# Mutations in a minibinder against an AbiEi antitoxin C-terminal domain-containing protein

The binder covered a surface of helix, strand and loop residues, mixing aromatic, aliphatic and polar side chains, on an AbiEi antitoxin C-terminal domain-containing protein from Spirochaetota. Every binding outcome below was a prediction based on a computed structure, and nothing was measured.

Target sequence: MTVTIMNRLIRTVFETLEQPIFSAADIQNIEPDDNVRYALVKRAMKDGDLVQIKRGLYTLSPPLRKQPLNRASLANRLYYPSYVSMEYALSSHGWIPEGVTTVTCATSKNPVDFDTPLGRFTYKRIPQVMFFCGVETVSIDGESALQARPLKALADYIYAHKLDWTDREPLIESLRIEEEELNTLTAADFESIQGNYSTAKNVELFLAGLRKDLNV

Starting binder sequence: MRRRLTPEQRREFLKRYEAIRDEAVSSNHSVEEIKRIAEKAEELLQEIEKVLGKDSEEVRLARAYYEEVKKNHSAVDLHKLLAILEEIIYNN

Computed backbone of the complex, before any changes:
């Protein structure tokens, strides 16, 4: 009976991999023997030293990580193409007062949700002409994520929640966005996503109405 | 005459694309990282152009996105390039 050497796999990952997230292929490179590898992985997961994020994607448990994980940066690794948007992006920008725990994302592919040990990720299909317009790179603790700028996050939110909002008032009343933040939106912001939602009339009406209401 | 990828070419290009995409999604998107990854994407684009030619709108758009990444080192433009490369490989 072969003794399970879960500490050996965990030690090697800890000592040799710089990134906190690694693949089944990374593990196979460490231990090519299928039987030994499966036993090591099974033991590491049972002992709580190895966490499976999804099929083929792993991380060490928090006490073993050299650096914390940024959940927003994981979004692209879970499902691509995608960017963080809607509630999570609005909260991240400080535009809404609620903390948002679900990482809400847009995708051009079929919608999917992941319940992971690192939290819930949702991917909503949002029809767009220019999928990455109005998206920026945000850096958090040395990690990078693709995230919608505030206006794009609002447009995606309107689509996802099927809202018929056409001015600033429901943004202030229902989302509790400060008027001062809305006043930071510029003509360039609106132009950066102009025409992007041509197949979603409620979003087009929202963008046109908000732009008119803000006089930009 | 519309050119197409053979099944072997599609598998090869898809494998190369997926490796580049995996680097991009795990990148910190520093200027140096964007430049490095964009050059790999451009090498793949060159091979695609050899097979499909340069004249289709999608291939021309891919080249245009690469030129934008080269000028501005934008992570977003890099991901625009990667997304259109995937579309080209799957659709041809």
């Amino acid at each position: 009976m072969t003794v399970t050497i879960m500490n050996r796999l965990i030690r090697t990952v800890f000592e040799t991999l710089e990134q906190p997230i690694f693949s089944a292929a990374d593990i196979q490179n460490i231990e090519p023997d299928d039987n030994v590898r499966y036993a090591l992985v099974k033991r590491a997961m049972k002992d709580g030293d190895l966490v499976q994020i999804k099929r083929g994607l792993y991380t060490l448990s928090p006490p073993l990580r050299k650096q914390p994980l940024n959940r927003a940066s994981l979004a692209n690794r879970l499902y691509y193409p995608s960017y963080v948007s809607m509630e999570y992006a609005l909260s991240s920008h400080g535009w809404i007062p609620e903390g948002v725990t679900t990482v809400t994302c847009a995708t051009s592919k079929n919608p999917v949700d992941f319940d992971t040990p690192l939290g819930r990720f949702t991917y909503k299909r949002i029809p767009q002409v220019m999928f990455f317009c109005g998206v920026e790179t945000v850096s958090i603790d040395g990690e990078s994520a693709l995230q919608a700028r505030p206006l794009k996050a609002l447009a995606d939110y309107i689509y996802a929640h099927k809202l018929d909002w056409t001015d600033r008032e429901p943004l202030i009343e229902s989302l509790r966005i400060e008027e001062e933040e809305l006043n930071t939106l510029t003509a360039a912001d609106f132009e950066s996503i102009q025409g992007n939602y041509s197949t979603a009339k409620n979003v087009e009406l929202f963008l046109a109405g908000l732009r008119k209401d803000l006089n930009v | 005459m519309r050119r197409r990828l053979t099944p072997e070419q599609r598998r090869e290009f898809l494998k190369r694309y997926e490796a580049i995409r995996d680097e991009a999604v795990s990148s910190n998107h520093s200027v140096e990282e964007i430049k490095r990854i964009a050059e790999k994407a451009e090498e793949l684009l060159q091979e695609i152009e050899k097979v499909l030619g340069k004249d289709s709108e999608e291939v021309r758009l891919a080249r245009a996105y690469y030129e934008e990444v080269k000028k501005n080192h934008s992570a977003v433009d890099l991901h625009k390039l990667l997304a259109i490369l995937e579309e080209i490989i799957y659709n041809n």

In the binder's first helix, R21 lay against target Y80, and V25 against target N76, R77 and Y80. Binder loop residue H29 hydrogen-bonded to target S144. In the binder's fourth helix, V76 met target E136, K80 met target F132, and E86 formed a salt bridge with target K109. Binder H79, in the same helix, hydrogen-bonded to target Y80 and rested against target Y80, F132 and L146. All mutations were in the binder, each variant being built on the best design so far, called the parent sequence.

## V to L at position 25 and A to F at position 83

From what the model said, these mutations likely enhanced binding. Binder A83, in the fourth helix, had only grazed target F132, whereas F83 reached target P81, S108, F131 and F132. Binder L25 kept target N76 and Y80 but lost R77. Setting a ring against proline and phenylalanines plausibly buried more nonpolar surface, although neither mutation was tested alone. Both were carried forward.

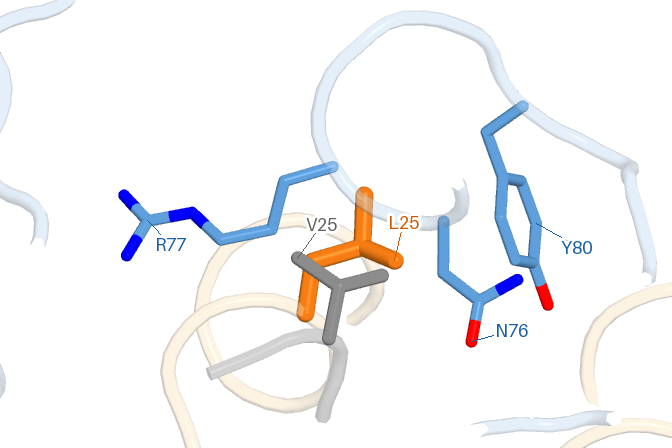
V to L at binder position 25, with the old side chain in gray, the new one in orange, and target N76, R77 and Y80 in blue. Only one of the repeated predictions is pictured each time, with dashes for its possible hydrogen bonds; the description keeps to bonds found in a majority of the models.

## H to F at position 29 and F to A at position 83

According to the prediction, this variant bound far worse than the parent sequence. Binder F29 lay against target T137 and S144 but could not make histidine's hydrogen bond. Alanine at position 83 withdrew from target P81, S108 and F131 and scarcely reached F132. Either loss could have mattered, and renewed contact between binder L25 and target R77 did not compensate. The parent sequence was kept.

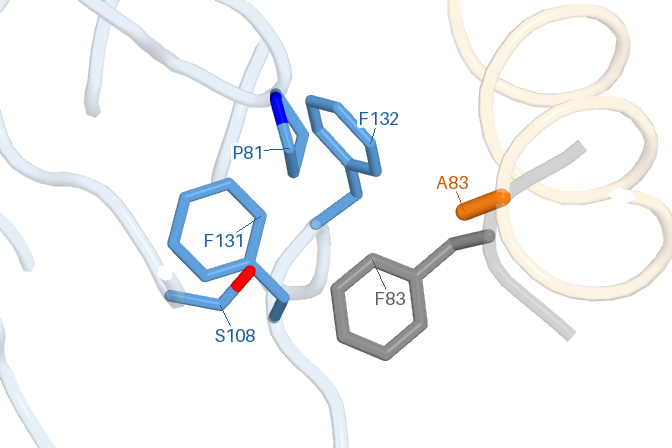
F to A at binder position 83, with target P81, S108, F131 and F132.

## H to W at position 29, K to L at position 80 and E to W at position 86

In the modelled complex, these mutations were a strongly affinity-reducing change. They replaced the side chains that had hydrogen-bonded to target S144, leaned on target F132 and paired with target K109, respectively. The variant could not be placed reliably on the target, so no new contacts were available to explain the result. It was discarded.

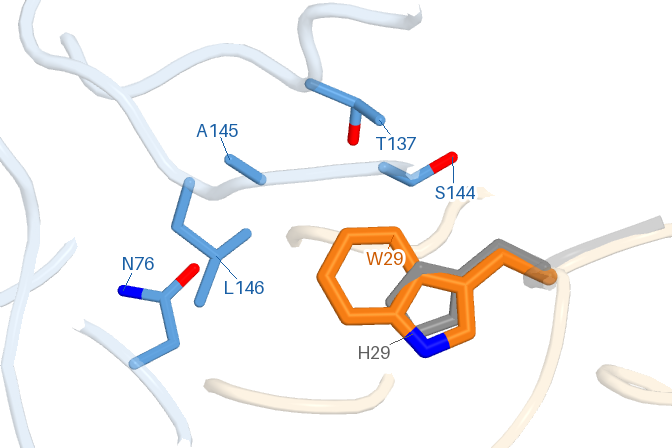
H to W at binder position 29, with target N76, T137, S144, A145 and L146.

## S to W at position 26, N to Y at position 28 and L to I at position 82

For this variant, predicted binding probably deteriorated. Binder W26, in the first helix, exchanged a backbone hydrogen bond to target Q19 for contact with target I21, L57 and R77. Binder loop residue N28 had made little contact, but Y28 lay along target E18, Q19, P20 and E143 and hydrogen-bonded to the backbone of the first two. Binder position 82 still only brushed target Y80.

Meanwhile, binder H79 lost its packing against target Y80, suggesting that bulk at the rim had disturbed the centre of the interface. The mutations were not retained.

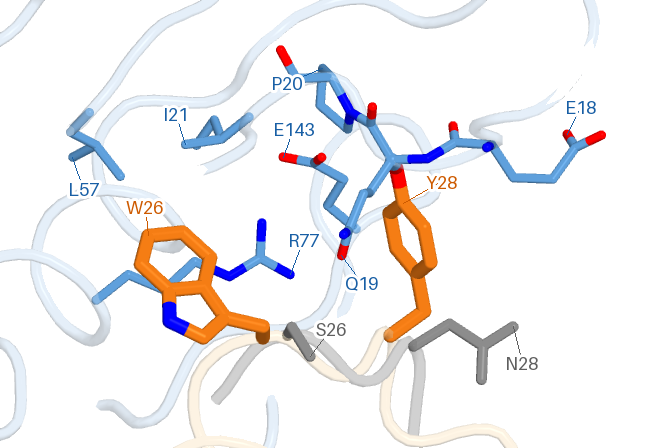
N to Y at binder position 28 and S to W at position 26, with target E18, Q19, P20, I21, L57, R77 and E143.

## H to W at position 79

The model indicated that this single mutation likely diminished binding greatly. Tryptophan still touched target Y80, F132 and L146, but histidine's hydrogen bond to Y80 was gone. Binder V76 also left target E136, and binder E86 lost its salt bridge. New hydrogen bonds from binder Y17 to target Y80 and from the binder V76 backbone to target T137 did not make up the difference. The site appeared to suit a compact polar ring, and H79 stayed.

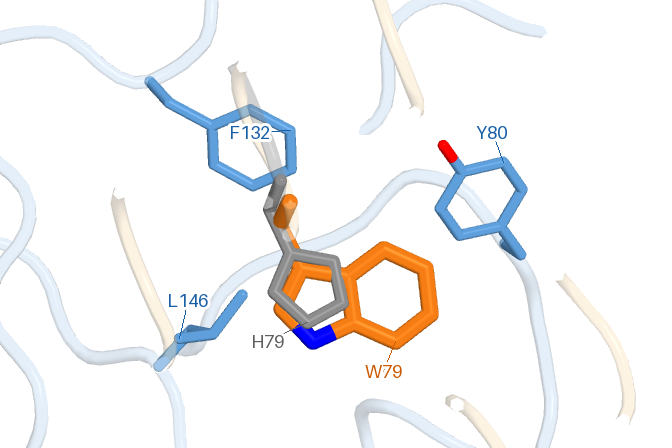
H to W at binder position 79, with target Y80, F132 and L146.

## L to Q at position 25, N to Q at position 28 and F to M at position 83

This variant was predicted to bind about as well as the parent sequence. Binder Q25 hydrogen-bonded to the backbone of target N76 and R77, which leucine's side chain could not do, and stayed against target Y80. Binder Q28 gained a hydrogen bond to the backbone of target S144. Binder M83 lost target S108 but kept P81, F131 and F132. Flexible, nonpolar methionine may have stood in for the ring, or gains and losses may have cancelled. The parent sequence was unchanged.

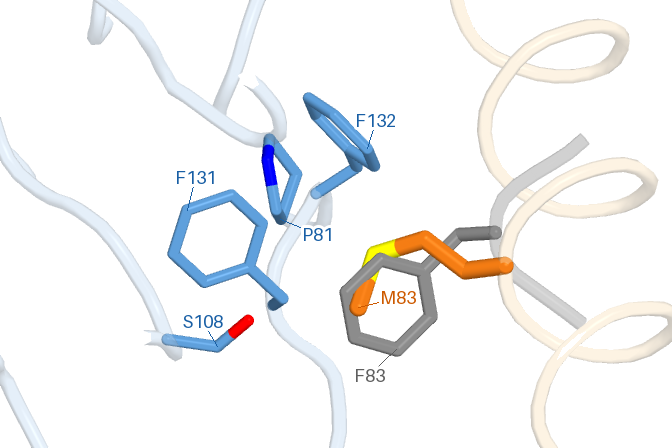
F to M at binder position 83, with target P81, S108, F131 and F132.

## V to Y at position 76 and F to L at position 83

For the binder in complex with the target, this pair was computed to reduce affinity. Binder Y76 met target F132 and C133 in place of E136, while L83 kept only target P81. The binder shifted, bringing its D22 into a salt bridge with target R77, but losing the hydrogen bond from its H29 to target S144 and the contact of its K80 with target F132. Leucine's shorter reach and tyrosine's bulk were both plausible causes. Neither mutation was kept.

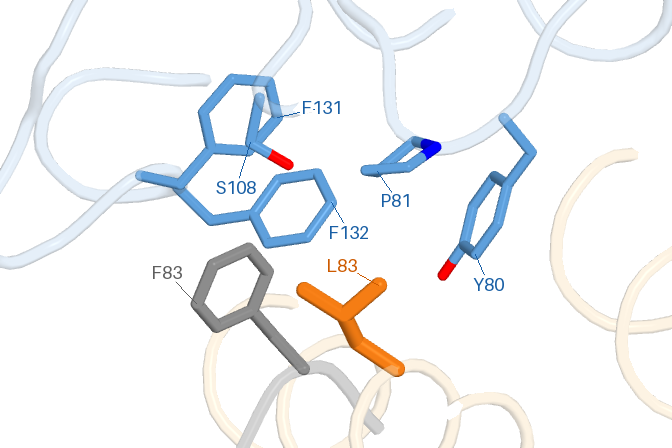
F to L at binder position 83, with target Y80, P81, S108, F131 and F132.

## R to E at position 21, S to G at position 26 and E to N at position 42

With these mutations, modelled binding probably persisted unchanged. Binder E21 rested on target Y80 as arginine had, suggesting that this contact did not depend on charge. Binder G26 lost the backbone hydrogen bond to target Q19, and binder L25 regained target R77. Position 42, in the binder's second helix, had no lasting target contact in either form. The variant was not adopted.

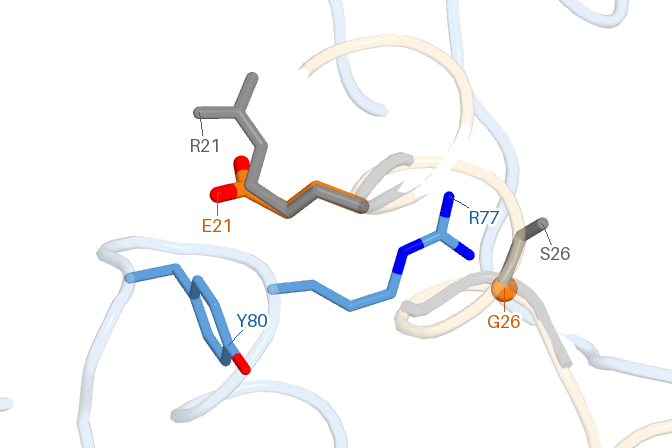
R to E at binder position 21 and S to G at position 26, with target R77 and Y80.

## L to E at position 25, H to N at position 29 and V to I at position 76

From what the model said, this combination likely weakened binding sharply. Binder E25 kept target Y80 but lost N76, and binder N29 no longer hydrogen-bonded to target S144. Binder I76 moved from target E136 to F132 and V135, adding a backbone hydrogen bond to target T137. Partly burying a charge at position 25 may have been costly, but its effect could not be separated from the others. The parent sequence stood.

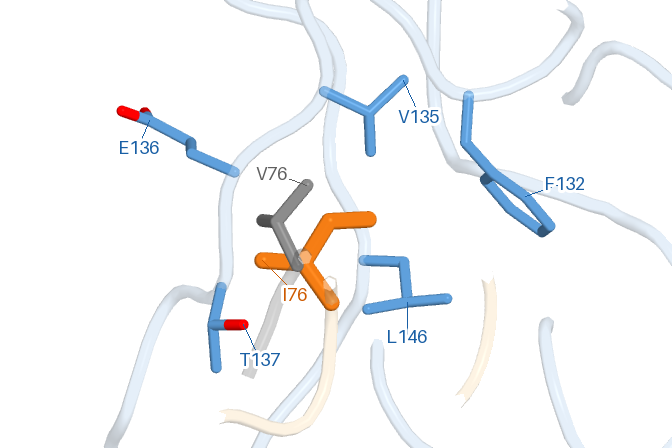
V to I at binder position 76, with target F132, V135, E136, T137 and L146.

## A to L at position 24

According to the prediction, this variant bound better than the parent sequence. Neither residue at this first-helix position made a persistent contact with the target, so the contacts did not explain the gain. Leucine may have improved packing within the binder itself. The mutation was carried forward.

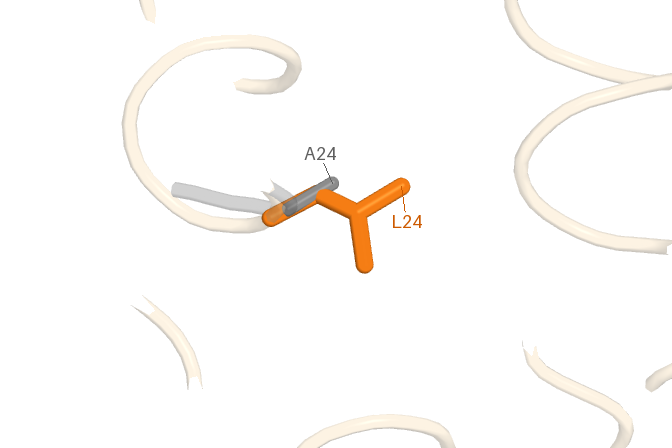
A to L at binder position 24, with no target residue near enough to be drawn.

## S to D at position 26, H to Q at position 29 and H to I at position 79

In the computed complex, these mutations amounted to a large reduction in affinity. Binder I79 still touched target Y80 but lost the hydrogen bond to it, along with target F132 and L146. Binder S26 and H29 had made only glancing contacts in this parent sequence; D26 now formed a backbone hydrogen bond to target S23, and Q29 met target R77.

The binder moved, separating its L25, V76 and F83 from target N76, E136 and S108, respectively. This was consistent with H79 acting as an anchor, though all three mutations could have contributed. None was retained.

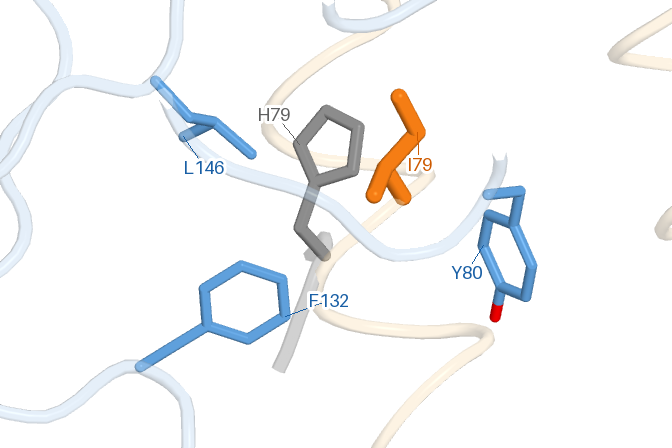
H to I at binder position 79, with target Y80, F132 and L146.

## L to V at position 25, Q to E at position 46 and S to D at position 74

For this variant, predicted binding probably improved. Restoring valine recovered target R77 while keeping target N76 and Y80. Binder positions 46, in the second helix, and 74, in a loop, had no stable target contact before or after. Valine may have fitted more closely, or the added negative charges may have helped indirectly. All three mutations entered the parent sequence.

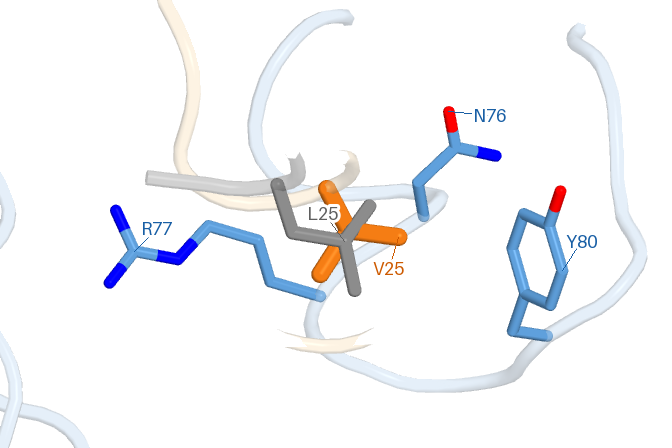
L to V at binder position 25, with target N76, R77 and Y80.

## Y to Q at position 65, F to P at position 83 and E to D at position 86

By the model's account, these mutations likely diminished binding severely. Binder Y65, in the third helix, had lain against target M130, and glutamine lost that contact. Binder P83 kept target P81 but gave up S108, F131 and F132. Binder D86 preserved the salt bridge with target K109, and binder L82 settled against target Y80. Reduced nonpolar contact was a likely cause, and proline, lacking a backbone amide hydrogen, may also have strained the helix. The variant was dropped.

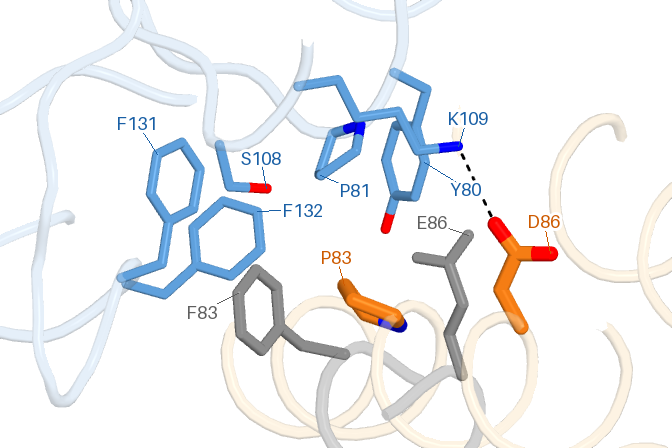
F to P at binder position 83 and E to D at position 86, with target Y80, P81, S108, K109, F131 and F132.

## K to I at position 80

This variant was predicted to bind worse than the parent sequence. Isoleucine kept lysine's contact with target F132 and added target M130, so the contacts did not account for the decline. Lysine's flexible chain and charged tip may have suited this helical site better than a branched, nonpolar side chain. Binder K80 was kept.

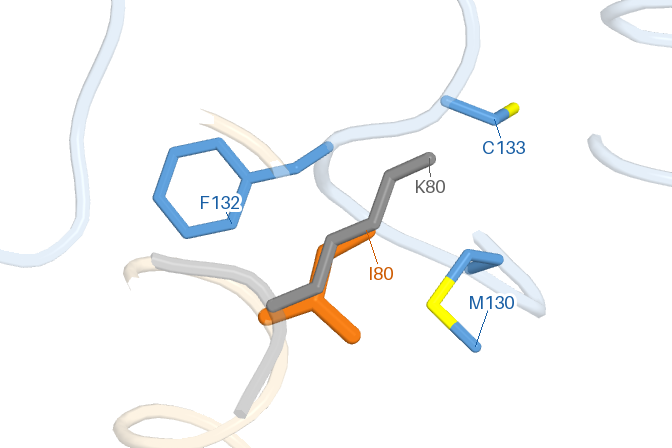
K to I at binder position 80, with target M130, F132 and C133.

## V to H at position 76 and H to F at position 79

For the modelled complex, this pair was a strongly affinity-reducing change. Binder H76 left target E136 for S73, S144, A145 and L146, hydrogen-bonding to S73 and S144. Binder F79 met target N76 and Y80 but lost F132 and L146, and its hydrogen bond to Y80 now came from the backbone. The binder was displaced, pulling its V25 off target N76 and Y80 and breaking the bond from its H29 to target S144. The new polar contacts apparently could not replace the original fit, and the variant was set aside.

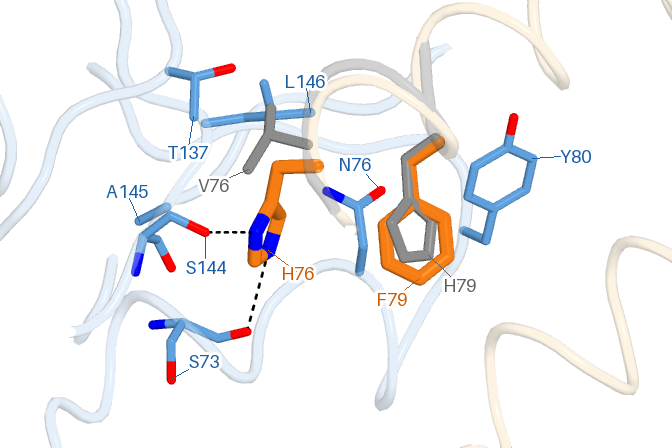
V to H at binder position 76 and H to F at position 79, with the old binder laid onto the new pose beside target S73, N76, Y80, T137, S144, A145 and L146.

## The final design and the target's preferences

The best design differed from the start by A to L at position 24, Q to E at position 46, S to D at position 74 and A to F at position 83. It was predicted to bind far better than the starting binder, with a confidently modelled interface.

Final binder sequence: MRRRLTPEQRREFLKRYEAIRDELVSSNHSVEEIKRIAEKAEELLEEIEKVLGKDSEEVRLARAYYEEVKKNHDAVDLHKLLFILEEIIYNN

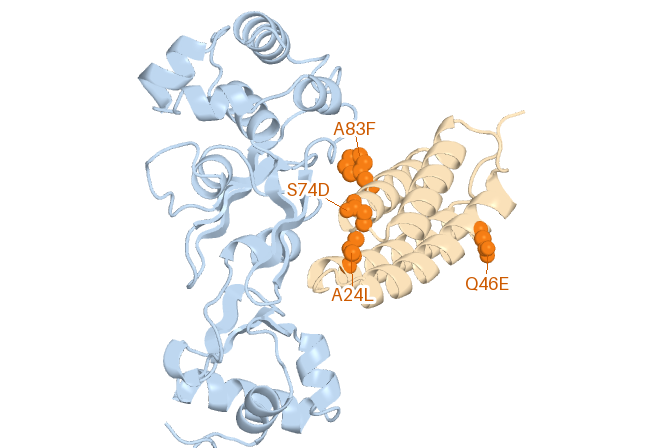
The final complex, with the target in pale blue, the binder in pale orange and the side chains that differ from the start as orange spheres.

The predictions favored a binder whose fourth helix covered the target's aromatic residues. At binder position 79 they preferred histidine, which combined a hydrogen bond to target Y80 with packing against target F132 and L146. At position 83 they favored a large nonpolar side chain spanning target P81, F131 and F132: phenylalanine, with methionine tolerated in one combination.

Around this core, the favored binder kept V25 against target N76, R77 and Y80, H29 at target S144, Y65 at target M130, V76 at target E136 and an acidic residue at position 86 opposite target K109, although these positions were only varied alongside others. Single mutations supported lysine over isoleucine at binder position 80 and leucine over alanine at position 24, which lay outside the interface.

The predictions disfavored variants that replaced binder H79, H29 or V76, put alanine, leucine or proline at position 83, or added large aromatics at positions 26 and 28. Several of those variants gained contacts, but none of the gains offset the accompanying losses in predicted binding.